The surface this nanobody covers spans a set of strands and a neighboring helical stretch on a bacterial HicA family toxin. It mixes exposed aromatic and aliphatic side chains with histidines, lysines and arginines.

Target sequence: MKRIDLLKAIEKMGCVLIRHGGRHDWYQNPKTKVSQPVPRHREIKEPLARHIIKLLGNPDDDESTSKPR

Starting nanobody: QVQLVESGGGLVQPGGSLRLSCAASGFTSDNYYVNWYRQVPGQGLEWVTSIDDEGYSAYADSVKGRFTVSRDNPKSTVSLQMNSLKPEDTGVYYCMALDYDDDDEEHWGQGTQVTVSS

Computed backbone of the complex, before any changes:
Amino acid sequence: MKRIDLLKAIEKMGCVLIRHGGRHDWYQNPKTKVSQPVPRHREIKEPLARHIIKLLGNPDDDESTSKPR
Amino acid sequence: QVQLVESGGGLVQPGGSLRLSCAASGFTSDNYYVNWYRQVPGQGLEWVTSIDDEGYSAYADSVKGRFTVSRDNPKSTVSLQMNSLKPEDTGVYYCMALDYDDDDEEHWGQGTQVTVSS
């Protein structure tokens, strides 16, 4: 996934940049207060991108499969 | 082959403290970040804290000021110090790691039980 597309997705969900770090930009969903680091790579590995989207998403909007059970 | 192993869970009284550890093995570098989750009875899986490869961390509001995550890269260990524990903190605590560069999957530990009860 392109980093720009990942950022568009989480910004569409209402997430905001809260820290411009050394290697990562930290984003937060202000409704849930969940925060995650987003690397500055042009390409984001799909498992990482899915994890960031899942974790920063609103719990009521998505059917989520809980892990690890 | 990446493995994560949690330890340090147990039974503690309200106001007590526990220190959880997540021992990571099989990563080729320190370029991974670690997440702590908990599964609290009556609720789904809840994010607790994350720590990146540089040691910067963030916390859920429910634990901020009471929990401290730290990282020892030479030992490949992430620790979660839990202070001022409440019954609401009861649950199974999982560490999960994602490699920023080379991983194609989430790596999960088996979980460690934390029970806060008088």
């Amino acid at each position: 996934m392109k980093r720009i597309d990942l950022l568009k997705a989480i910004e569409k969900m209402g997430c905001v940049l809260i820290r411009h770090g050394g290697r990562h930009d930290w984003y937060q969903n202000p409704k849930t207060k969940v925060s995650q680091p987003v690397p500055r790579h042009r390409e984001i590995k799909e498992p990482l991108a899915r994890h960031i989207i899942k974790l920063l998403g609103n719990p009521d909007d998505d059917e989520s499969t809980s892990k690890p059970r | 082959q990446v493995q994560l192993v949690e330890s340090g869970g147990g039974l503690v009284q309200p106001g007590g403290s526990l220190r959880l550890s997540c021992a990571a093995s099989g990563f080729t570098s320190d370029n991974y970040y670690v997440n702590w989750y908990r599964q609290v009875p009556g609720q789904g899986l809840e994010w607790v804290t994350s720590i990146d490869d540089e040691g910067y961390s963030a916390y859920a509001d429910s634990v901020k000021g009471r929990f401290t995550v730290s990282r020892d890269n030479p030992k490949s260990t992430v620790s979660l110090q839990m202070n001022s524990l409440k019954p609401e903190d009861t649950g199974v605590y999982y560490c999960m790691a994602l490699d920023y560069d080379d991983d194609d999957e989430e790596h999960w530990g088996q979980g460690t039980q934390v029970t806060v009860s008088s």

Residues are numbered sequentially along each chain, without an antibody numbering scheme, and every mutation is in the binder. All structures and effects here come from computational predictions of the interface, not from measurements. The starting design is the first running best.

Round 1 makes N31D/Y33V in CDR1, and we'd expect stronger binding than the running best's. N31 had no steady contact, whereas D31 forms a salt bridge with the target's R23 and hydrogen-bonds to its H24. V33 still touches target P37 but gives up the tyrosine's contacts with Q36, L48 and H51, while binder Y100 gains a hydrogen bond to the P37 backbone. Either mutation could be responsible, and both carry forward.

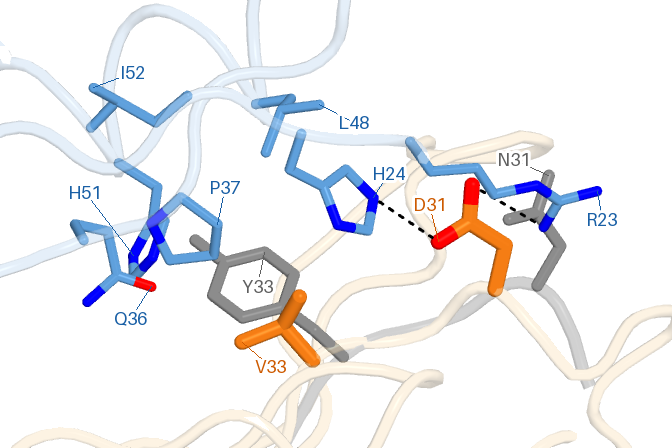
N31D/Y33V near target R23, H24, P37 and H51, with old side chains gray, new ones orange and target residues blue. In every panel, a dashed line is a polar contact in that particular model; a bond that most other predictions lack is treated as absent in the text.

Round 2 combines D52N/S57L in CDR2 with Y100E in CDR3, and the running best is by far the better predicted binder. Beforehand, D52 lay against the target's H24 and W26, S57 grazed W26, and Y100 nestled among H24, P37, P39 and L48. The model cannot place the variant reliably, so there are no new contacts to interpret.

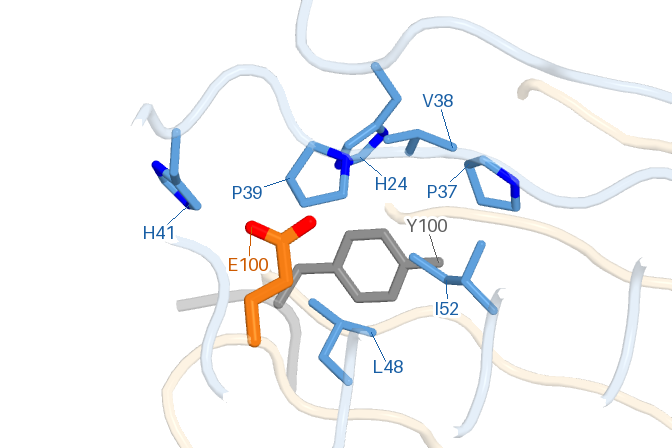
Y100E near target H24, P37, P39 and L48, with the variant laid onto the earlier design's pose.

Round 3 tries D104Y in CDR3, and by the model's reckoning it is a much stronger binder. The aspartate only brushed target P47. The tyrosine rests against K45 and L48 and adds a backbone hydrogen bond to H51. Its broad ring probably suits both the leucine and the greasy stem of the lysine. This becomes the running best.

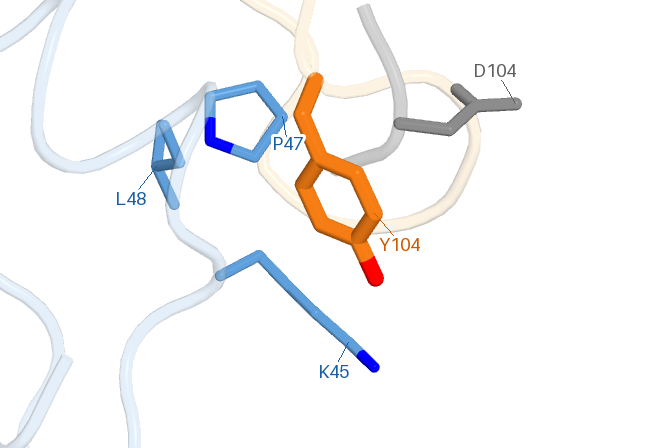
D104Y beside target K45, P47 and L48.

Round 4 sets D53K, in CDR2, against the running best, and the predicted advantage goes to the running best. D53 formed a salt bridge with target R23, but the lysine finds no lasting partner, and binder D31 loses its own bridge to R23. A positive charge is probably unwelcome beside that arginine.

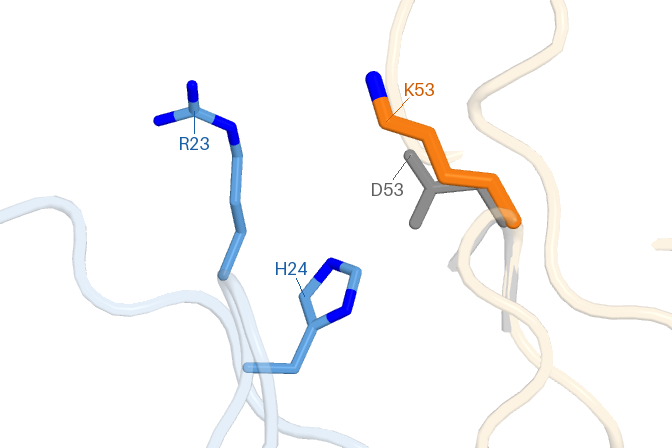
D53K beside target R23 and H24.

For round 5's E54P/L98M, we'd expect much weaker binding. In CDR2, E54 lay against target G22 and R23 and hydrogen-bonded to the R23 backbone, none of which proline preserves. In CDR3, methionine keeps the leucine's contacts with target L48 and H51. The pose also shifts, and binder Y104 loses its bond to H51. Proline is the likelier culprit, though neither mutation is tested alone.

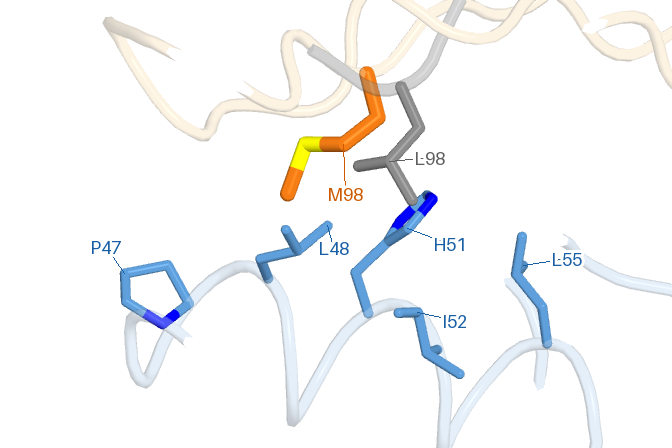
L98M near target L48, H51 and L55.

Round 6 tests Y100E by itself, and the running best is the better predicted binder by a wide margin. The tyrosine touched target H24, P37, P39 and L48 and hydrogen-bonded to the P37 backbone. Glutamate merely skims K45. Even on a positively charged target, an acid seems a poor substitute for a ring in this largely nonpolar niche.

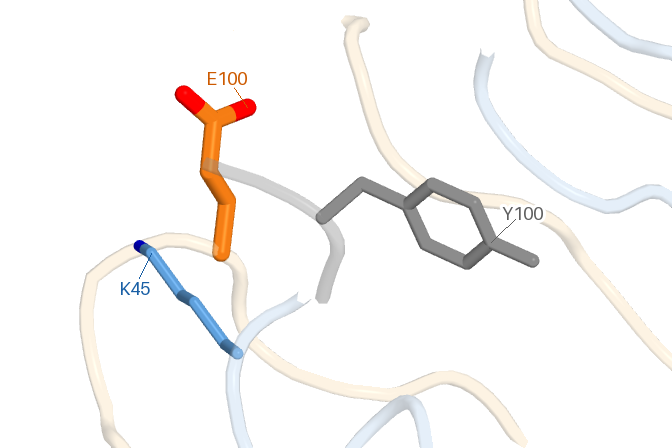
Y100E and target K45, with the old binder laid onto the new pose.

Round 7 brings V33T/S57D/Y104P, which the model reckons a weaker binder. T33 keeps the valine's contact with target P37, and D57 turns a glancing contact with R19 into a backbone hydrogen bond. P104 still lies against target K45 and L48 and adds P47, but the bond to H51 disappears. That loss may matter, although three simultaneous mutations leave the cause open.

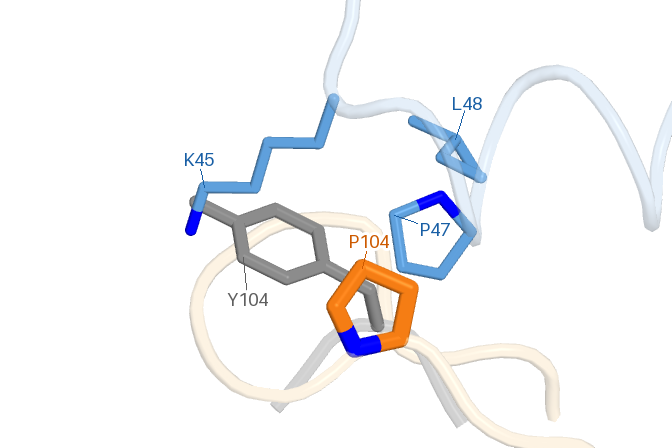
Y104P beside target K45, P47 and L48.

Round 8 pits E106H, in CDR3, against the running best, which holds a large predicted advantage. The glutamate touched and hydrogen-bonded to target H51 while forming a salt bridge with K54. Histidine still touches H51 but makes neither polar link, suggesting that the carboxylate is what counts here.

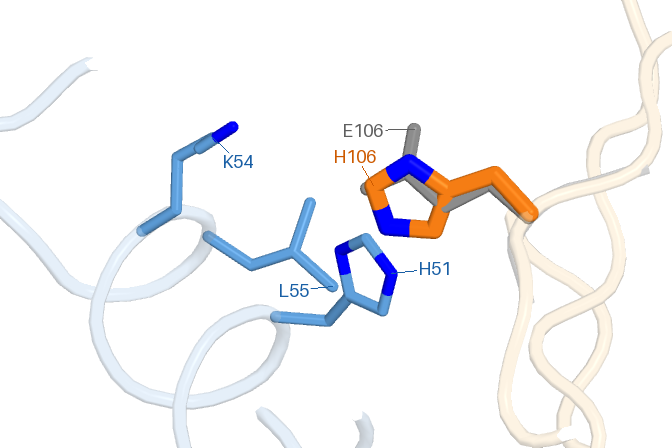
E106H near target H51, K54 and L55.

With A58Y/E105S in round 9, we'd expect weaker binding. In CDR2, A58 touched only target W26, and tyrosine extends that to I18, R19 and S35. In CDR3, however, S105 lacks the glutamate's hydrogen bond to target H51, and elsewhere binder D52 loses its hold on H24. The added contacts apparently fail to offset the losses.

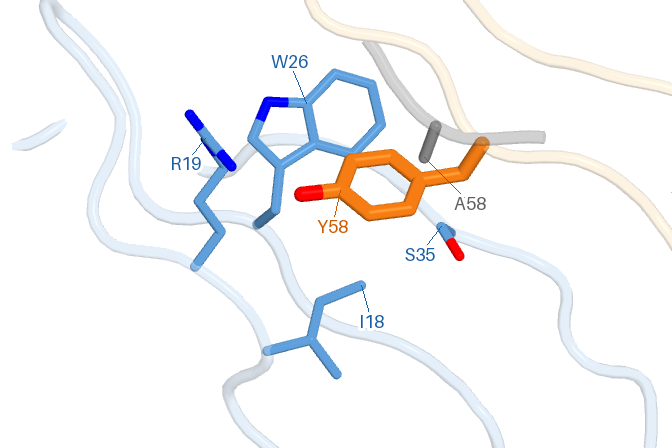
A58Y among target I18, R19, W26 and S35.

Between round 10's Y104K and the running best, the running best is predicted to bind far better. Lysine abandons the tyrosine's contacts with target K45 and L48 and only grazes H51. It lacks the ring's flat surface, and its charge may be repelled by K45.

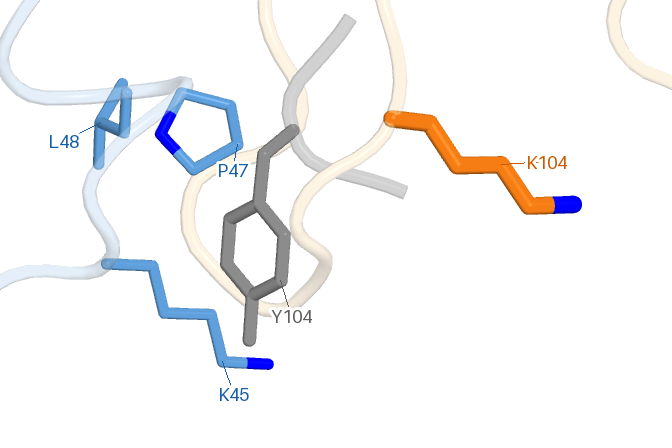
Y104K beside target K45, P47 and L48.

Round 11 makes V33T/N35G/S57A, by the model's reckoning a much weaker binder. In CDR1, T33 only brushes target P37, and glycine removes N35's hydrogen bond to Q36. A57 drops the serine's faint contacts. The pose shifts, and binder S50 also lets go of Q36. Since T33 held on to P37 in round 7, the glycine is a plausible suspect.

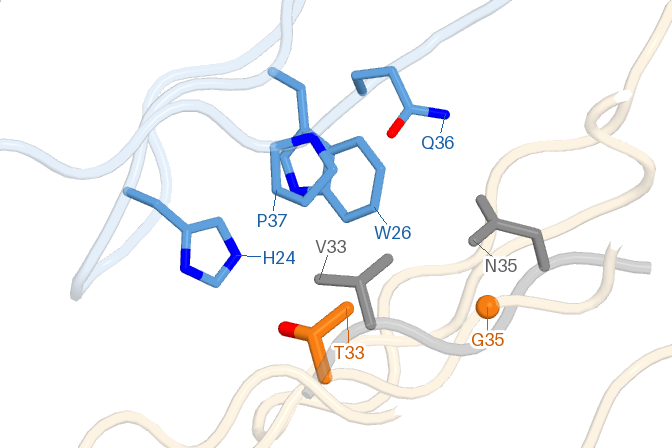
V33T/N35G near target H24, W26, Q36 and P37.

Round 12 compares D31E/Y56S/E105Q with the running best, and the predicted advantage goes to the variant. In CDR2, Y56 leaned on target R19, G21 and W26, whereas the small serine hydrogen-bonds to R19 and W26 while still touching the tryptophan. Binder S50 also gains a bond to the backbone of target S35. Meanwhile, E31 loses the salt bridge to target R23 and Q105 loses the hydrogen bond to H51, so neither link appears essential. Serine offers the clearest explanation without being isolated, and all three mutations carry forward.

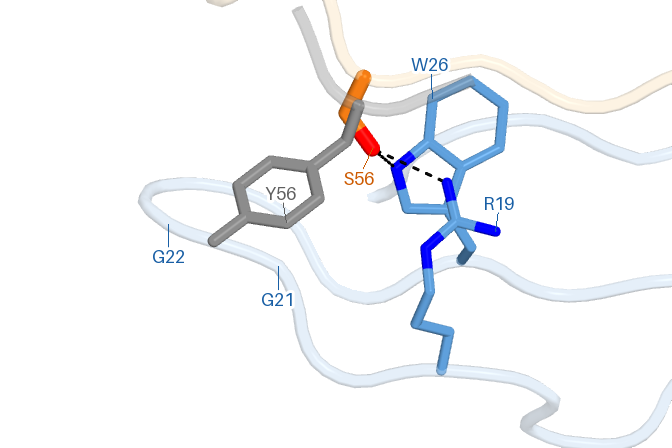
Y56S near target R19, G21, G22 and W26.

For S56N/L98I/Y100R in round 13, we'd expect far weaker binding. N56 touches target W26 but loses both of the serine's hydrogen bonds. I98 keeps H51 but no longer reaches L48, and R100 holds none of the tyrosine's contacts. All three lose something, and the arginine echoes the trouble glutamate had filling the same niche.

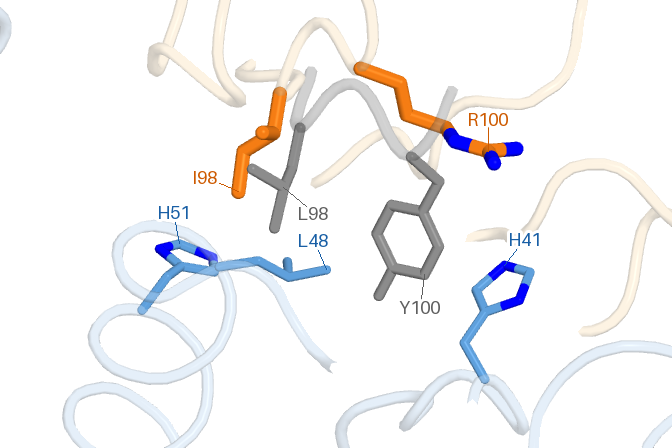
L98I/Y100R near target H41, L48 and H51, with the old binder laid onto the new pose.

Round 14 tries E54D/S57L/Y104R, and the running best is much the better predicted binder. The shorter D54 hydrogen-bonds to the backbone of target G22 and R23 but lacks the salt bridge E54 had by now formed with R23. L57 retains a backbone bond to target R19, though binder S56 loses its bond there. R104, like lysine before it, leaves target K45 and L48, again suggesting that a positive charge fits poorly.

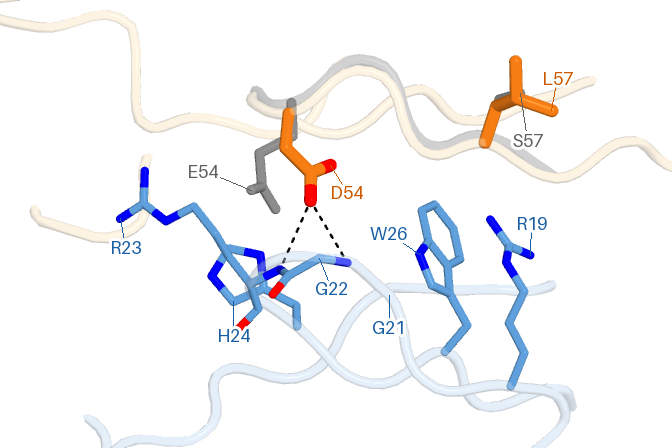
E54D/S57L near target R19, G22, R23 and W26.

Round 15 pairs S50T in CDR2 with Y100E, and the model reckons this a much weaker binder. Threonine keeps the serine's contacts with target W26 and Q36 and adds P37, but loses the bond to the S35 backbone. E100 again vacates the tyrosine's niche, just skimming target H41 and K45. Y100E alone was costly in round 6, so this says little about threonine.

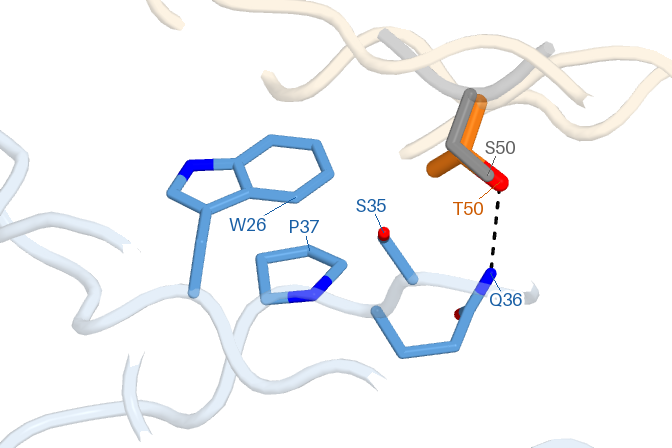
S50T among target W26, S35, Q36 and P37.

Round 16 sets N35R/Y59R/M96W against the running best, and the predicted advantage lies heavily with the running best. R35 keeps the hydrogen bond to target Q36 and also reaches S35 and L55. R59, in CDR2, drops a faint contact with target K33, while W96, in CDR3, touches L55 as methionine did. Binder S50 loses its bonds to S35 and Q36. Crowding or added positive charge may contribute, but the contacts don't fully explain so large a drop.

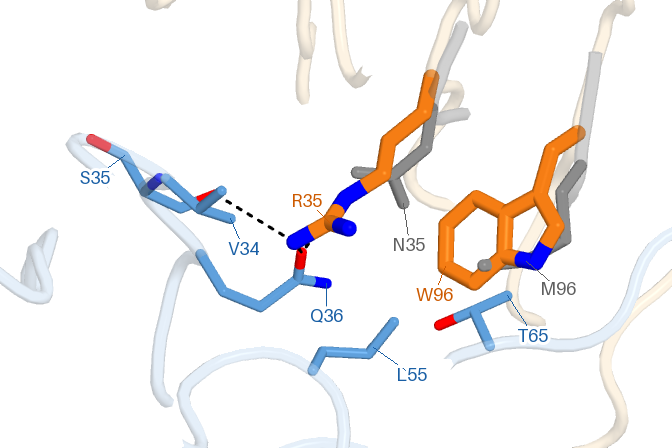
N35R/M96W near target S35, Q36 and L55.

The best design overall is the one from round 12, which differs from the start by N31E/Y33V/Y56S/D104Y/E105Q. It has a confidently modelled interface and is predicted to bind far more strongly than the starting nanobody.

Final nanobody: QVQLVESGGGLVQPGGSLRLSCAASGFTSDEYVVNWYRQVPGQGLEWVTSIDDEGSSAYADSVKGRFTVSRDNPKSTVSLQMNSLKPEDTGVYYCMALDYDDDYQEHWGQGTQVTVSS

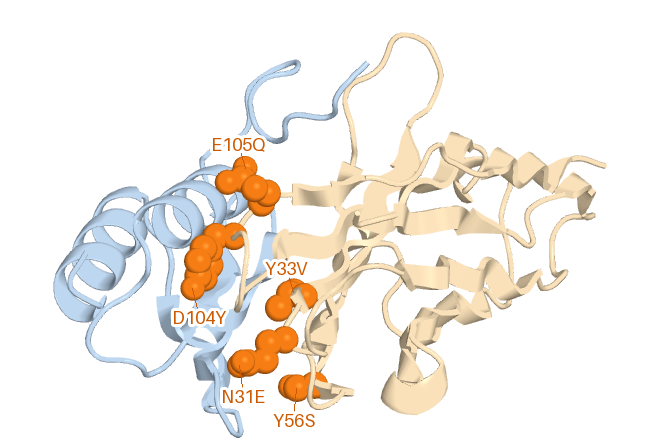
The whole final complex, with the target pale blue, the binder pale orange and side chains that differ from the start as orange spheres.

For this target, the predictions favor two tyrosines in the binder's CDR3: Y100 against target H24, P39 and L48, and Y104 against K45 and L48. They also favor well-placed acids, with binder D53 and E54 facing target R23, and binder E106 engaging H51 and K54. Support is less direct for the small polar side chains, where binder N35 and S50 bond to target Q36 and binder S56 bonds to R19 and W26. Binder V33 and L98 supply nonpolar contact with target P37 and L48 respectively, while framework W47 and W108 cover the target's K33–S35 strand and T65–P68 loop. The predictions argue against charged replacements for either CDR3 tyrosine, a positive charge at binder position 53, and removing the acid at 106.